User: The target is GrpE, a nucleotide exchange factor for the chaperone DnaK, from the Parcubacteria group.

Target sequence: MSEDLKKKSAPEGQDSLNEIRRQLEECQKKRDEYLAGWQRARADFLNYKKDEMERMAELVKFANVELILKILPVLDNFYEAEKKLKSAETEDVKGLLQIRVQFEDFFKRQGVEEIKSLGEKFDPNFHEAVEQVELKDKEPGTIIEEIQKGYTLQGKVIRPAKVKIVK

Starting binder: MSRREREERRRERERLERAEREARRFARLFAPMTRALREFVDRLFKSGPHDAALRLEAALAILREMEPQLEAAVRALRRARRRR

The predicted pose of the binder on its target:
């Protein structure tokens, strides 16, 4: 359908030029309205895409942290079992060690690092003091025992170390 | 779209791709590790310290519970990477 042909059937040169000018101005107005609408829709879409990418990045970080946090008790049980085995040279200890190393290799590849505890000064950002004792030959705040290992992920504490400190 | 915006999108896609690859690598190791641990636990119940066996059986239970969650996470990461 051609609505433009109806409008161009005007008779006289001056009136025809004035009508064409008016039609051009209306067309330019509609063009500007559509352009503004398109620019607003484009901005909304780009903001939506940015927000969606940020949510995906958070889901990836959450999934890794959640999985790591669920595996940490497995490592805790490995270390507890190793304490109950009496010899590091037995076949039983070697078998367990091989399995534990596979988990630890995965953690290291993800940027998980063990929090240094024994012999360090207590730092509430990294450690949780679960027991305090008096020792004459140690400075107050010195960590003398690690009850549970703590870990960081890419420098951020995901589980503090549980420690025993000097009072 | 600016060059800065294109680089940010490319870096994000690369992070998602790396995350999926690492999760899938871990998932592929999961079943052999749980099988090896089960065999080890069975040996300990038979001839070793029962306390150690009980600790490792608790670890095995955790791993068994996690396996479907890990597989679901890998599928979710793959979907997110391919759609974007």
């Amino acid at each position: 359908m051609s609505e433009d042909l109806k409008k161009k059937s005007a008779p006289e040169g001056q009136d025809s030029l004035n009508e064409i000018r008016r039609q051009l101005e209306e067309c330019q107005k509609k063009r500007d309205e559509y352009l503004a609408g398109w620019q607003r829709a484009r901005a909304d879409f780009l903001n939506y895409k940015k927000d969606e990418m940020e949510r995906m990045a958070e889901l990836v970080k959450f999934a890794n942290v959640e999985l790591i946090l669920k595996i940490l008790p497995v490592l805790d049980n490995f270390y507890e079992a190793e304490k109950k085995l009496k010899s590091a040279e037995t076949e039983d200890v070697k078998g367990l060690l091989q399995i534990r190393v596979q988990f630890e290799d995965f953690f290291k590849r993800q940027g998980v690092e063990e929090i240094k505890s024994l012999g360090e000064k207590f730092d509430p950002n990294f450690h949780e003091a679960v027991e305090q004792v008096e020792l004459k030959d140690k400075e107050p705040g010195t960590i003398i025992e690690e009850i549970q290992k703590g870990y960081t992920l890419q420098g951020k504490v995901i589980r503090p170390a549980k420690v025993k400190i000097v009072k | 779209m600016s060059r800065r915006e294109r680089e940010e999108r490319r870096r994000e896609r690369e992070r998602l791709e790396r995350a999926e690859r690492e999760a899938r690598r871990f998932a592929r190791l999961f079943a052999p590790m749980t099988r090896a641990l089960r065999e080890f636990v069975d040996r300990l119940f038979k001839s070793g310290p029962h306390d150690a066996a009980l600790r490792l059986e608790a670890a095995l239970a955790i791993l068994r519970e996690m396996e479907p969650q890990l597989e679901a996470a890998v599928r979710a990461l793959r979907r997110a990477r391919r759609r974007r």

Where is the site?

Advisor: The two-helix binder lies along a largely helical surface and an adjoining loop. All structures and outcomes here are unverified predictions from a structural model.

User: In the first round, do p.Phe30Arg and p.Phe40Trp make a better binder than the starting design?

Advisor: No, a far poorer one is predicted. Binder Phe40, on the first helix, rests against target Asp92 and Leu96, while Phe30 has no steady contact. The variant cannot be placed confidently; tryptophan's bulk or arginine's charge may be responsible.

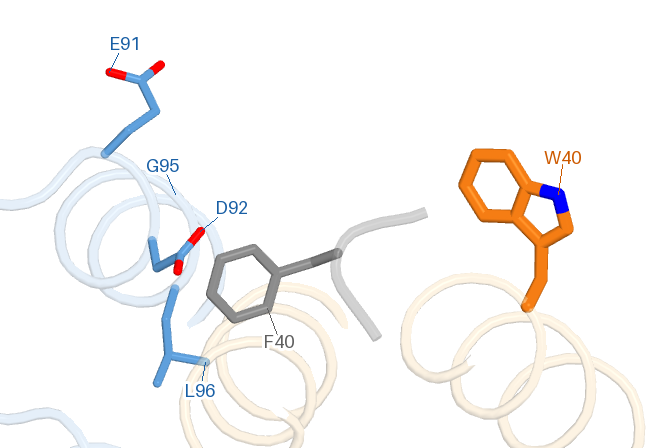
p.Phe40Trp on the earlier pose near target Asp92 and Leu96, with the old side chain gray, the new orange and target residues blue. Each close-up shows one of several predicted models, with close polar atoms joined by dashes; the text goes by what most predictions agree on, which may be fewer bonds.

User: Is the variant with p.Met1Gly, p.Phe26Leu and p.Ala80Val better, worse or the same?

Advisor: Worse, by prediction. Binder Phe26 sits against target Ile71, Phe103 and Phe106, whereas the other two positions contribute little contact. Leucine may fill that space less well, but the new pose is too uncertain to tell.

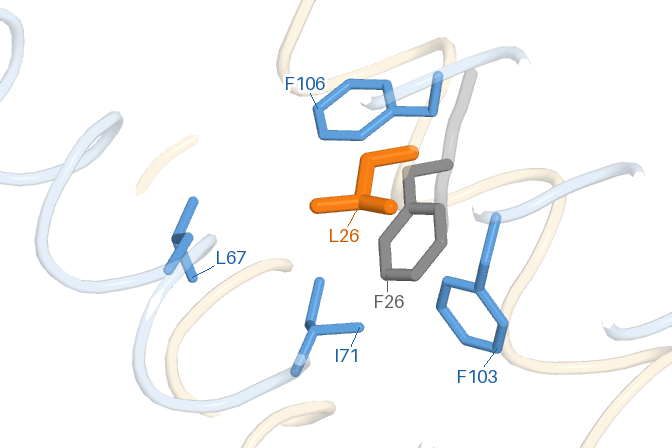
p.Phe26Leu beside target Leu67, Ile71, Phe103 and Phe106.

User: How do p.Glu8Met and p.Phe40Leu affect recognition?

Advisor: Predicted recognition improves, making this the running best. Binder Leu40 keeps the contacts with target Asp92 and Leu96, while position 8 loses its faint touch on target Met53. On the second helix, Arg55 gains target Ala81 and Ala59 gains target Phe78. The smaller leucine may let the helices settle closer, though neither mutation is tested alone.

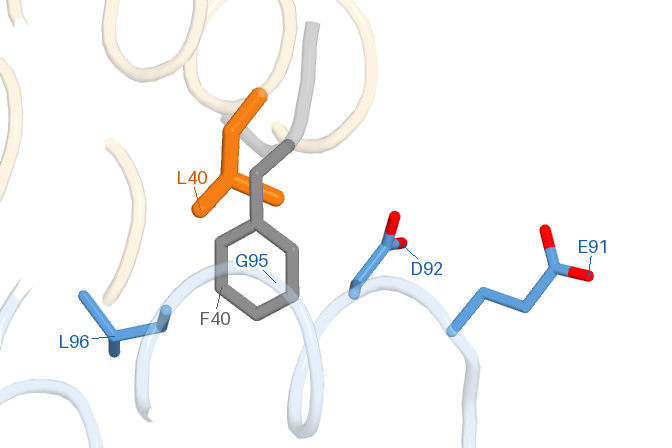
p.Phe40Leu beside target Asp92, Gly95 and Leu96.

User: Do p.Arg25Lys and p.Ala59Thr make the binder stickier?

Advisor: No, far less sticky in the model. Binder Thr59 keeps target Val74 and Phe78 and adds a hydrogen bond to Asn77, and position 25 no longer approaches the like-charged target Arg109. Yet contacts with target Val60, Pro73 and Ala81 disappear elsewhere. Perhaps the branched threonine props the helix away.

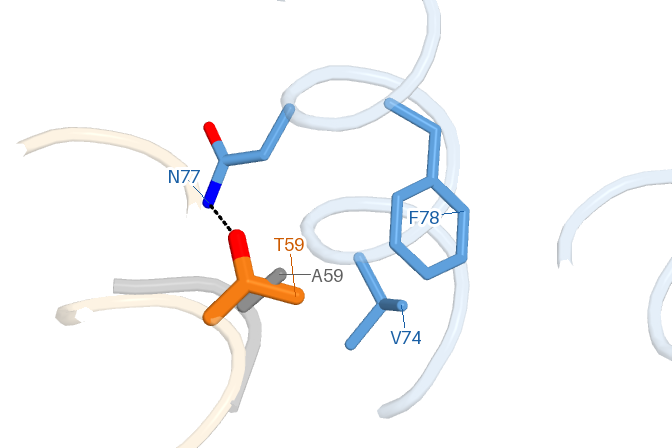
p.Ala59Thr beside target Val74, Asn77 and Phe78.

User: Would p.Leu44Trp and p.Ala52Phe make binding worse or better?

Advisor: Much worse, the model predicts. Binder Leu44 touches target Asp92, and Ala52 nestles against target Ala81 and Leu85. With both enlarged, no reliable pose emerges, suggesting too little room for at least one aromatic side chain.

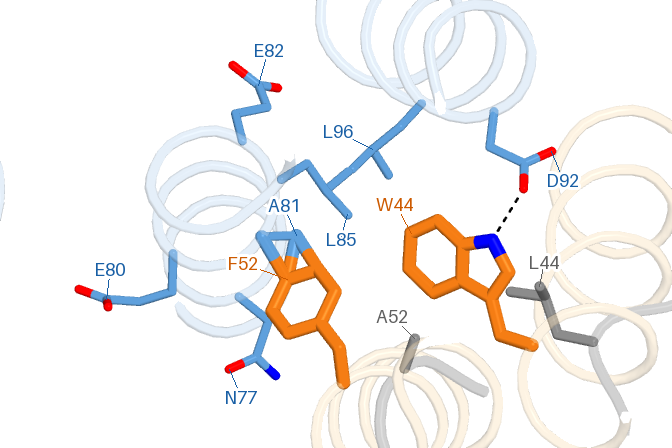
p.Leu44Trp and p.Ala52Phe near target Ala81, Leu85 and Asp92.

User: Do p.Arg55Met, p.Leu63Ile, p.Met66Lys and p.Leu70Ile beat the running best?

Advisor: No, predicted binding is far poorer. Binder Arg55 hydrogen-bonds to target Asn77, while Leu63, Met66 and Leu70 cover a greasy strip including target Leu67, Ile71 and Val74. The variant's placement is uncertain. Lysine beside that strip and target Lys70 is one plausible cause.

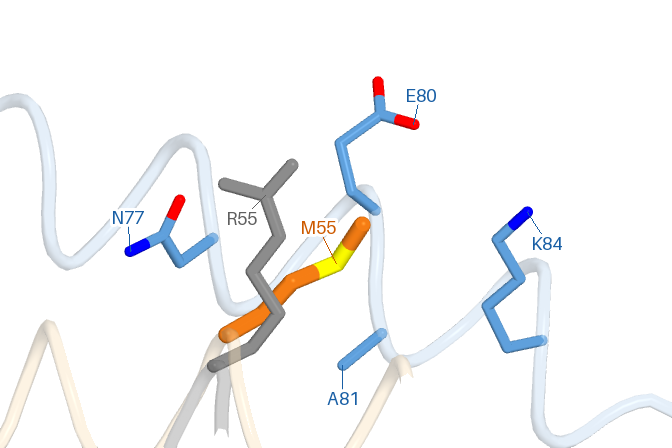
p.Arg55Met beside target Asn77, Glu80, Ala81 and Lys84.

User: Where does the variant with p.Leu29Val, p.Leu63Phe, p.Ala76Ser and p.Arg84Leu stand?

Advisor: It is predicted to be worse. Binder Phe63 meets target Val74 and Phe103 just as leucine does, Val29 still grazes target Gln102, and Ser76 now brushes target Met56. The binder's last residue loses target Met53. These small shifts do not clearly explain the decline.

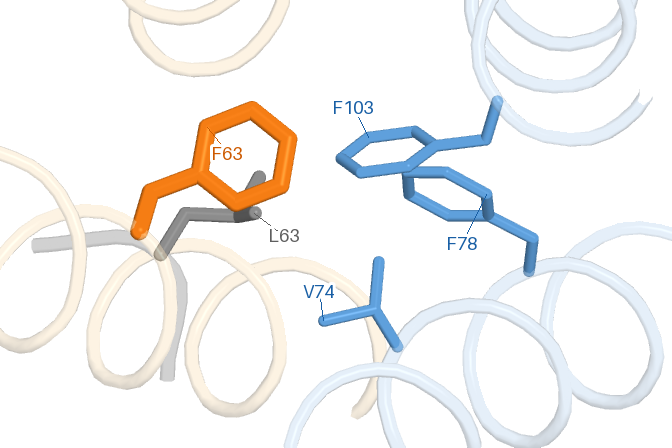
p.Leu63Phe beside target Val74, Phe78 and Phe103.

User: What happens to recognition with p.Glu12Phe, p.Phe26Asp, p.Met33Asn and p.Leu56His?

Advisor: Predicted recognition suffers badly. In the running best, binder Glu12 touches target Met53, Phe26 and Met33 meet target Phe103, and Leu56 lies against target Phe78, Ala81 and Leu96. The variant finds no dependable pose, probably because so much hydrophobic surface turns polar at once.

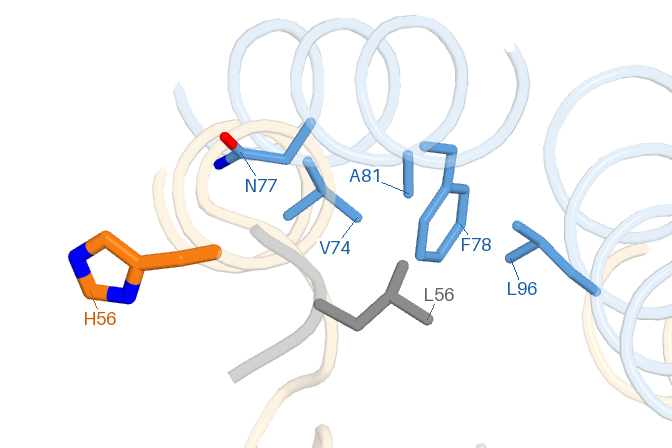
p.Leu56His on the earlier pose near target Phe78, Ala81 and Leu96.

User: Is the binder stickier with p.Ala36Gln and p.Pro49Glu?

Advisor: Yes, stickier by prediction, and both carry forward. Binder Gln36 settles onto target Ile99, which alanine only grazes. In the binder's loop, Glu49 keeps proline's contact with target Leu85 and adds hydrogen bonds to the backbone of target Lys86, Ser87 and Ala88. Longer reach may help at either position.

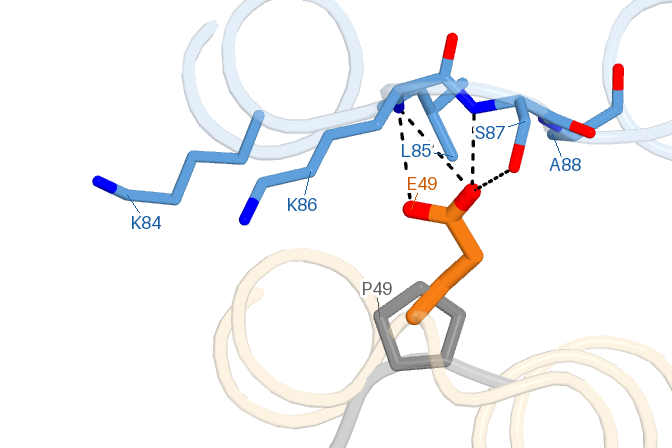
p.Pro49Glu beside target Leu85, Lys86, Ser87 and Ala88.

User: Would p.Arg9Tyr and p.Glu49Phe worsen binding or improve it?

Advisor: Neither, as modelled, so the running best stays. Binder Tyr9 replaces a like-charge encounter with target Lys49 by packing against it and Met53. Phe49 still lies along the target loop but gives up the backbone hydrogen bonds. Gain and loss may cancel, or those bonds may matter little.

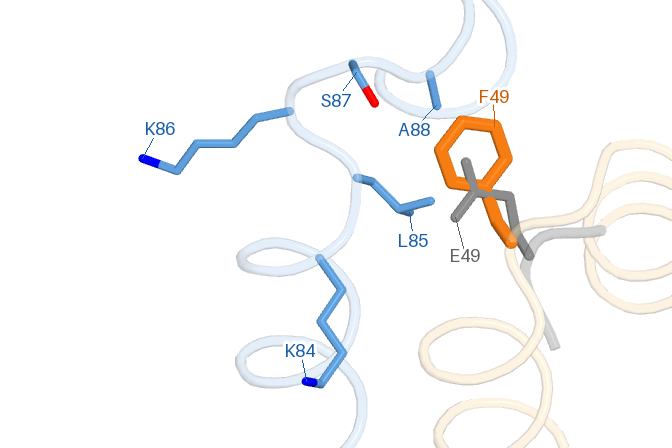
p.Glu49Phe beside target Leu85, Ser87 and Ala88.

User: Do p.Glu5Gln, p.Glu22Asp and p.Arg43Met give a better binder?

Advisor: No, a poorer one is expected. Binder Glu22 forms a salt bridge with target Arg109 and a hydrogen bond with Gln110; the shorter aspartate makes neither. Met43 touches target Asp92 without arginine's salt bridge, and position 5 loses its slight contact with target Arg42. The lost charge pairs are a likely cost.

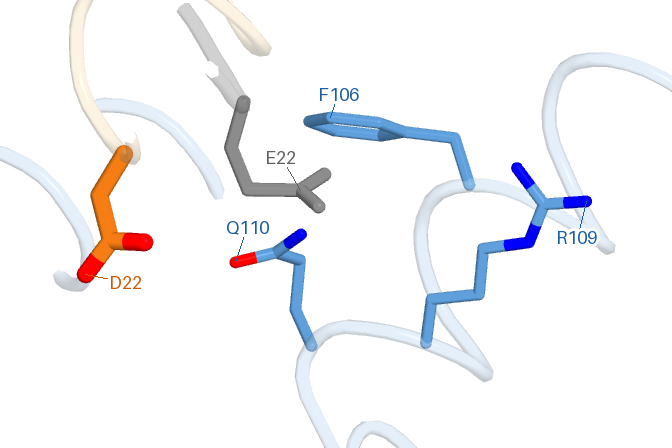
p.Glu22Asp near target Phe106, Arg109 and Gln110.

User: Is the variant with p.Arg4Asp, p.Arg11Glu, p.Phe26His and p.Gln69Glu better, worse or the same?

Advisor: Better, by prediction, and it becomes the running best. Binder Glu69 turns a hydrogen bond with target Lys70 into a salt bridge. His26 keeps target Phe106 and trades Ile71 and Phe103 for Leu67, while binder Phe30 gains target Leu67 and Ile71. Histidine retains a flat ring, unlike leucine or aspartate, which may matter. Positions 4 and 11 make no steady contact before or after.

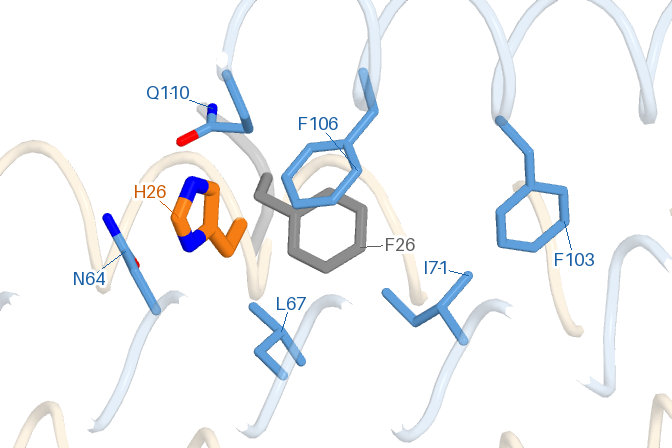
p.Phe26His beside target Leu67, Ile71, Phe103 and Phe106.

User: How do p.Arg15Phe, p.Met33Ile and p.Arg55Ile affect recognition?

Advisor: Predicted recognition improves, and all three are kept. Where arginine only skims target Met53, binder Phe15 covers the hydrophobic patch of target Met56, Ala57 and Val60, a plausible source of the gain. Ile33 retains target Gln102 and Phe103. Ile55 keeps target Glu80, Ala81 and Lys84 and adds Asn77, including a backbone hydrogen bond.

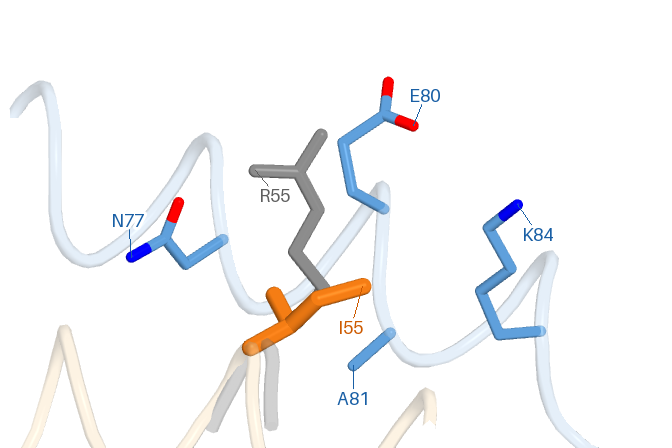
p.Arg55Ile beside target Asn77, Glu80, Ala81 and Lys84.

User: Do p.Leu56Glu and p.Leu63Arg make it stickier?

Advisor: No, far less sticky in the model. Binder Leu56 covers target Phe78 and Ala81, and Leu63 covers target Val74 and Phe103. No trustworthy pose remains, probably because burying charges against these nonpolar residues is costly.

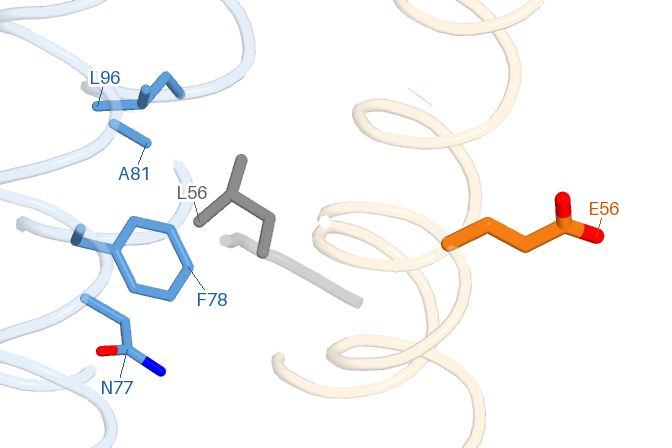
p.Leu56Glu on the earlier pose near target Phe78, Ala81 and Leu96.

User: Would p.Glu12Gln, p.Leu40Val, p.Ser47His and p.Ala59Met make binding worse or better?

Advisor: Much worse, the model predicts. Binder Gln12 swaps a salt bridge with target Lys49 for a hydrogen bond to its backbone. Val40 touches target Gly95 instead of Leu96 and Ile99, while His47 preserves the hydrogen bond to target Asp92. Met59 adds target Asn77 and Phe78, but binder Ile62 loses target Pro73, as it does with Thr59. Valine may be too short and methionine too bulky.

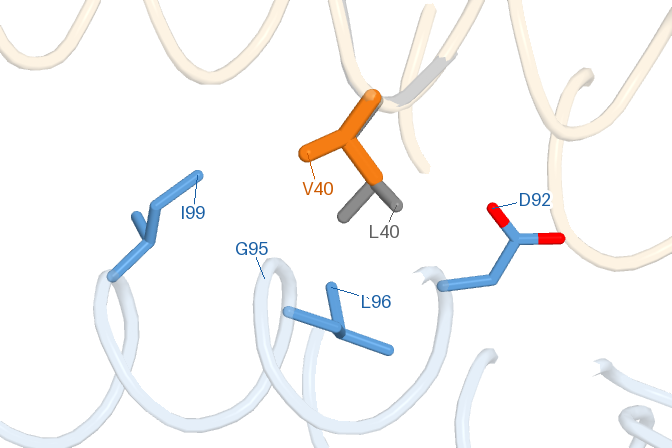
p.Leu40Val beside target Asp92, Gly95, Leu96 and Ile99.

User: Which design is best overall?

Advisor: The one from round 13, which has a confidently modelled interface and is predicted to bind far better than the start.

Final binder: MSRDEREMRREEREFLERAEREARRHARLFAPITRQLRELVDRLFKSGEHDAALILEAALAILREMEPELEAAVRALRRARRRR

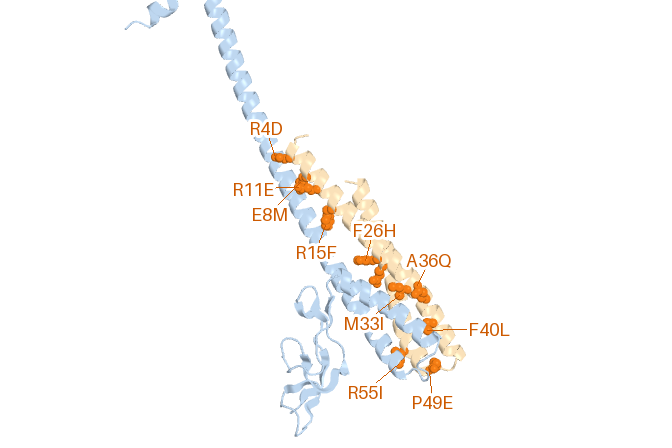
The final complex, with the target pale blue, the binder pale orange and side chains that differ from the start as orange spheres.

User: What does this target want from a binder?

Advisor: Since every round combines mutations, preferences at single positions are inferences. The predictions favor a hydrophobic middle, with binder Phe30, Ile33, Leu37, Leu56, Leu63 and Met66 covering target Leu67, Ile71, Val74, Phe78 and Phe103. They also favor rings at binder positions 15 and 26, a mid-sized leucine at 40 against target Leu96 and Ile99, and small alanines at 52 and 59.

Around the edges, they favor complementary charges: binder Glu12 with target Lys49, Glu69 with target Lys70, and Arg43 with target Asp92. Binder Gln36 and Ile55 add packing, and Glu49 reaches the target's loop, though phenylalanine there may be tolerated. The predictions argue against polar or charged side chains at 56 and 63, extra bulk at 52 and 59, and giving up salt bridges at the rim.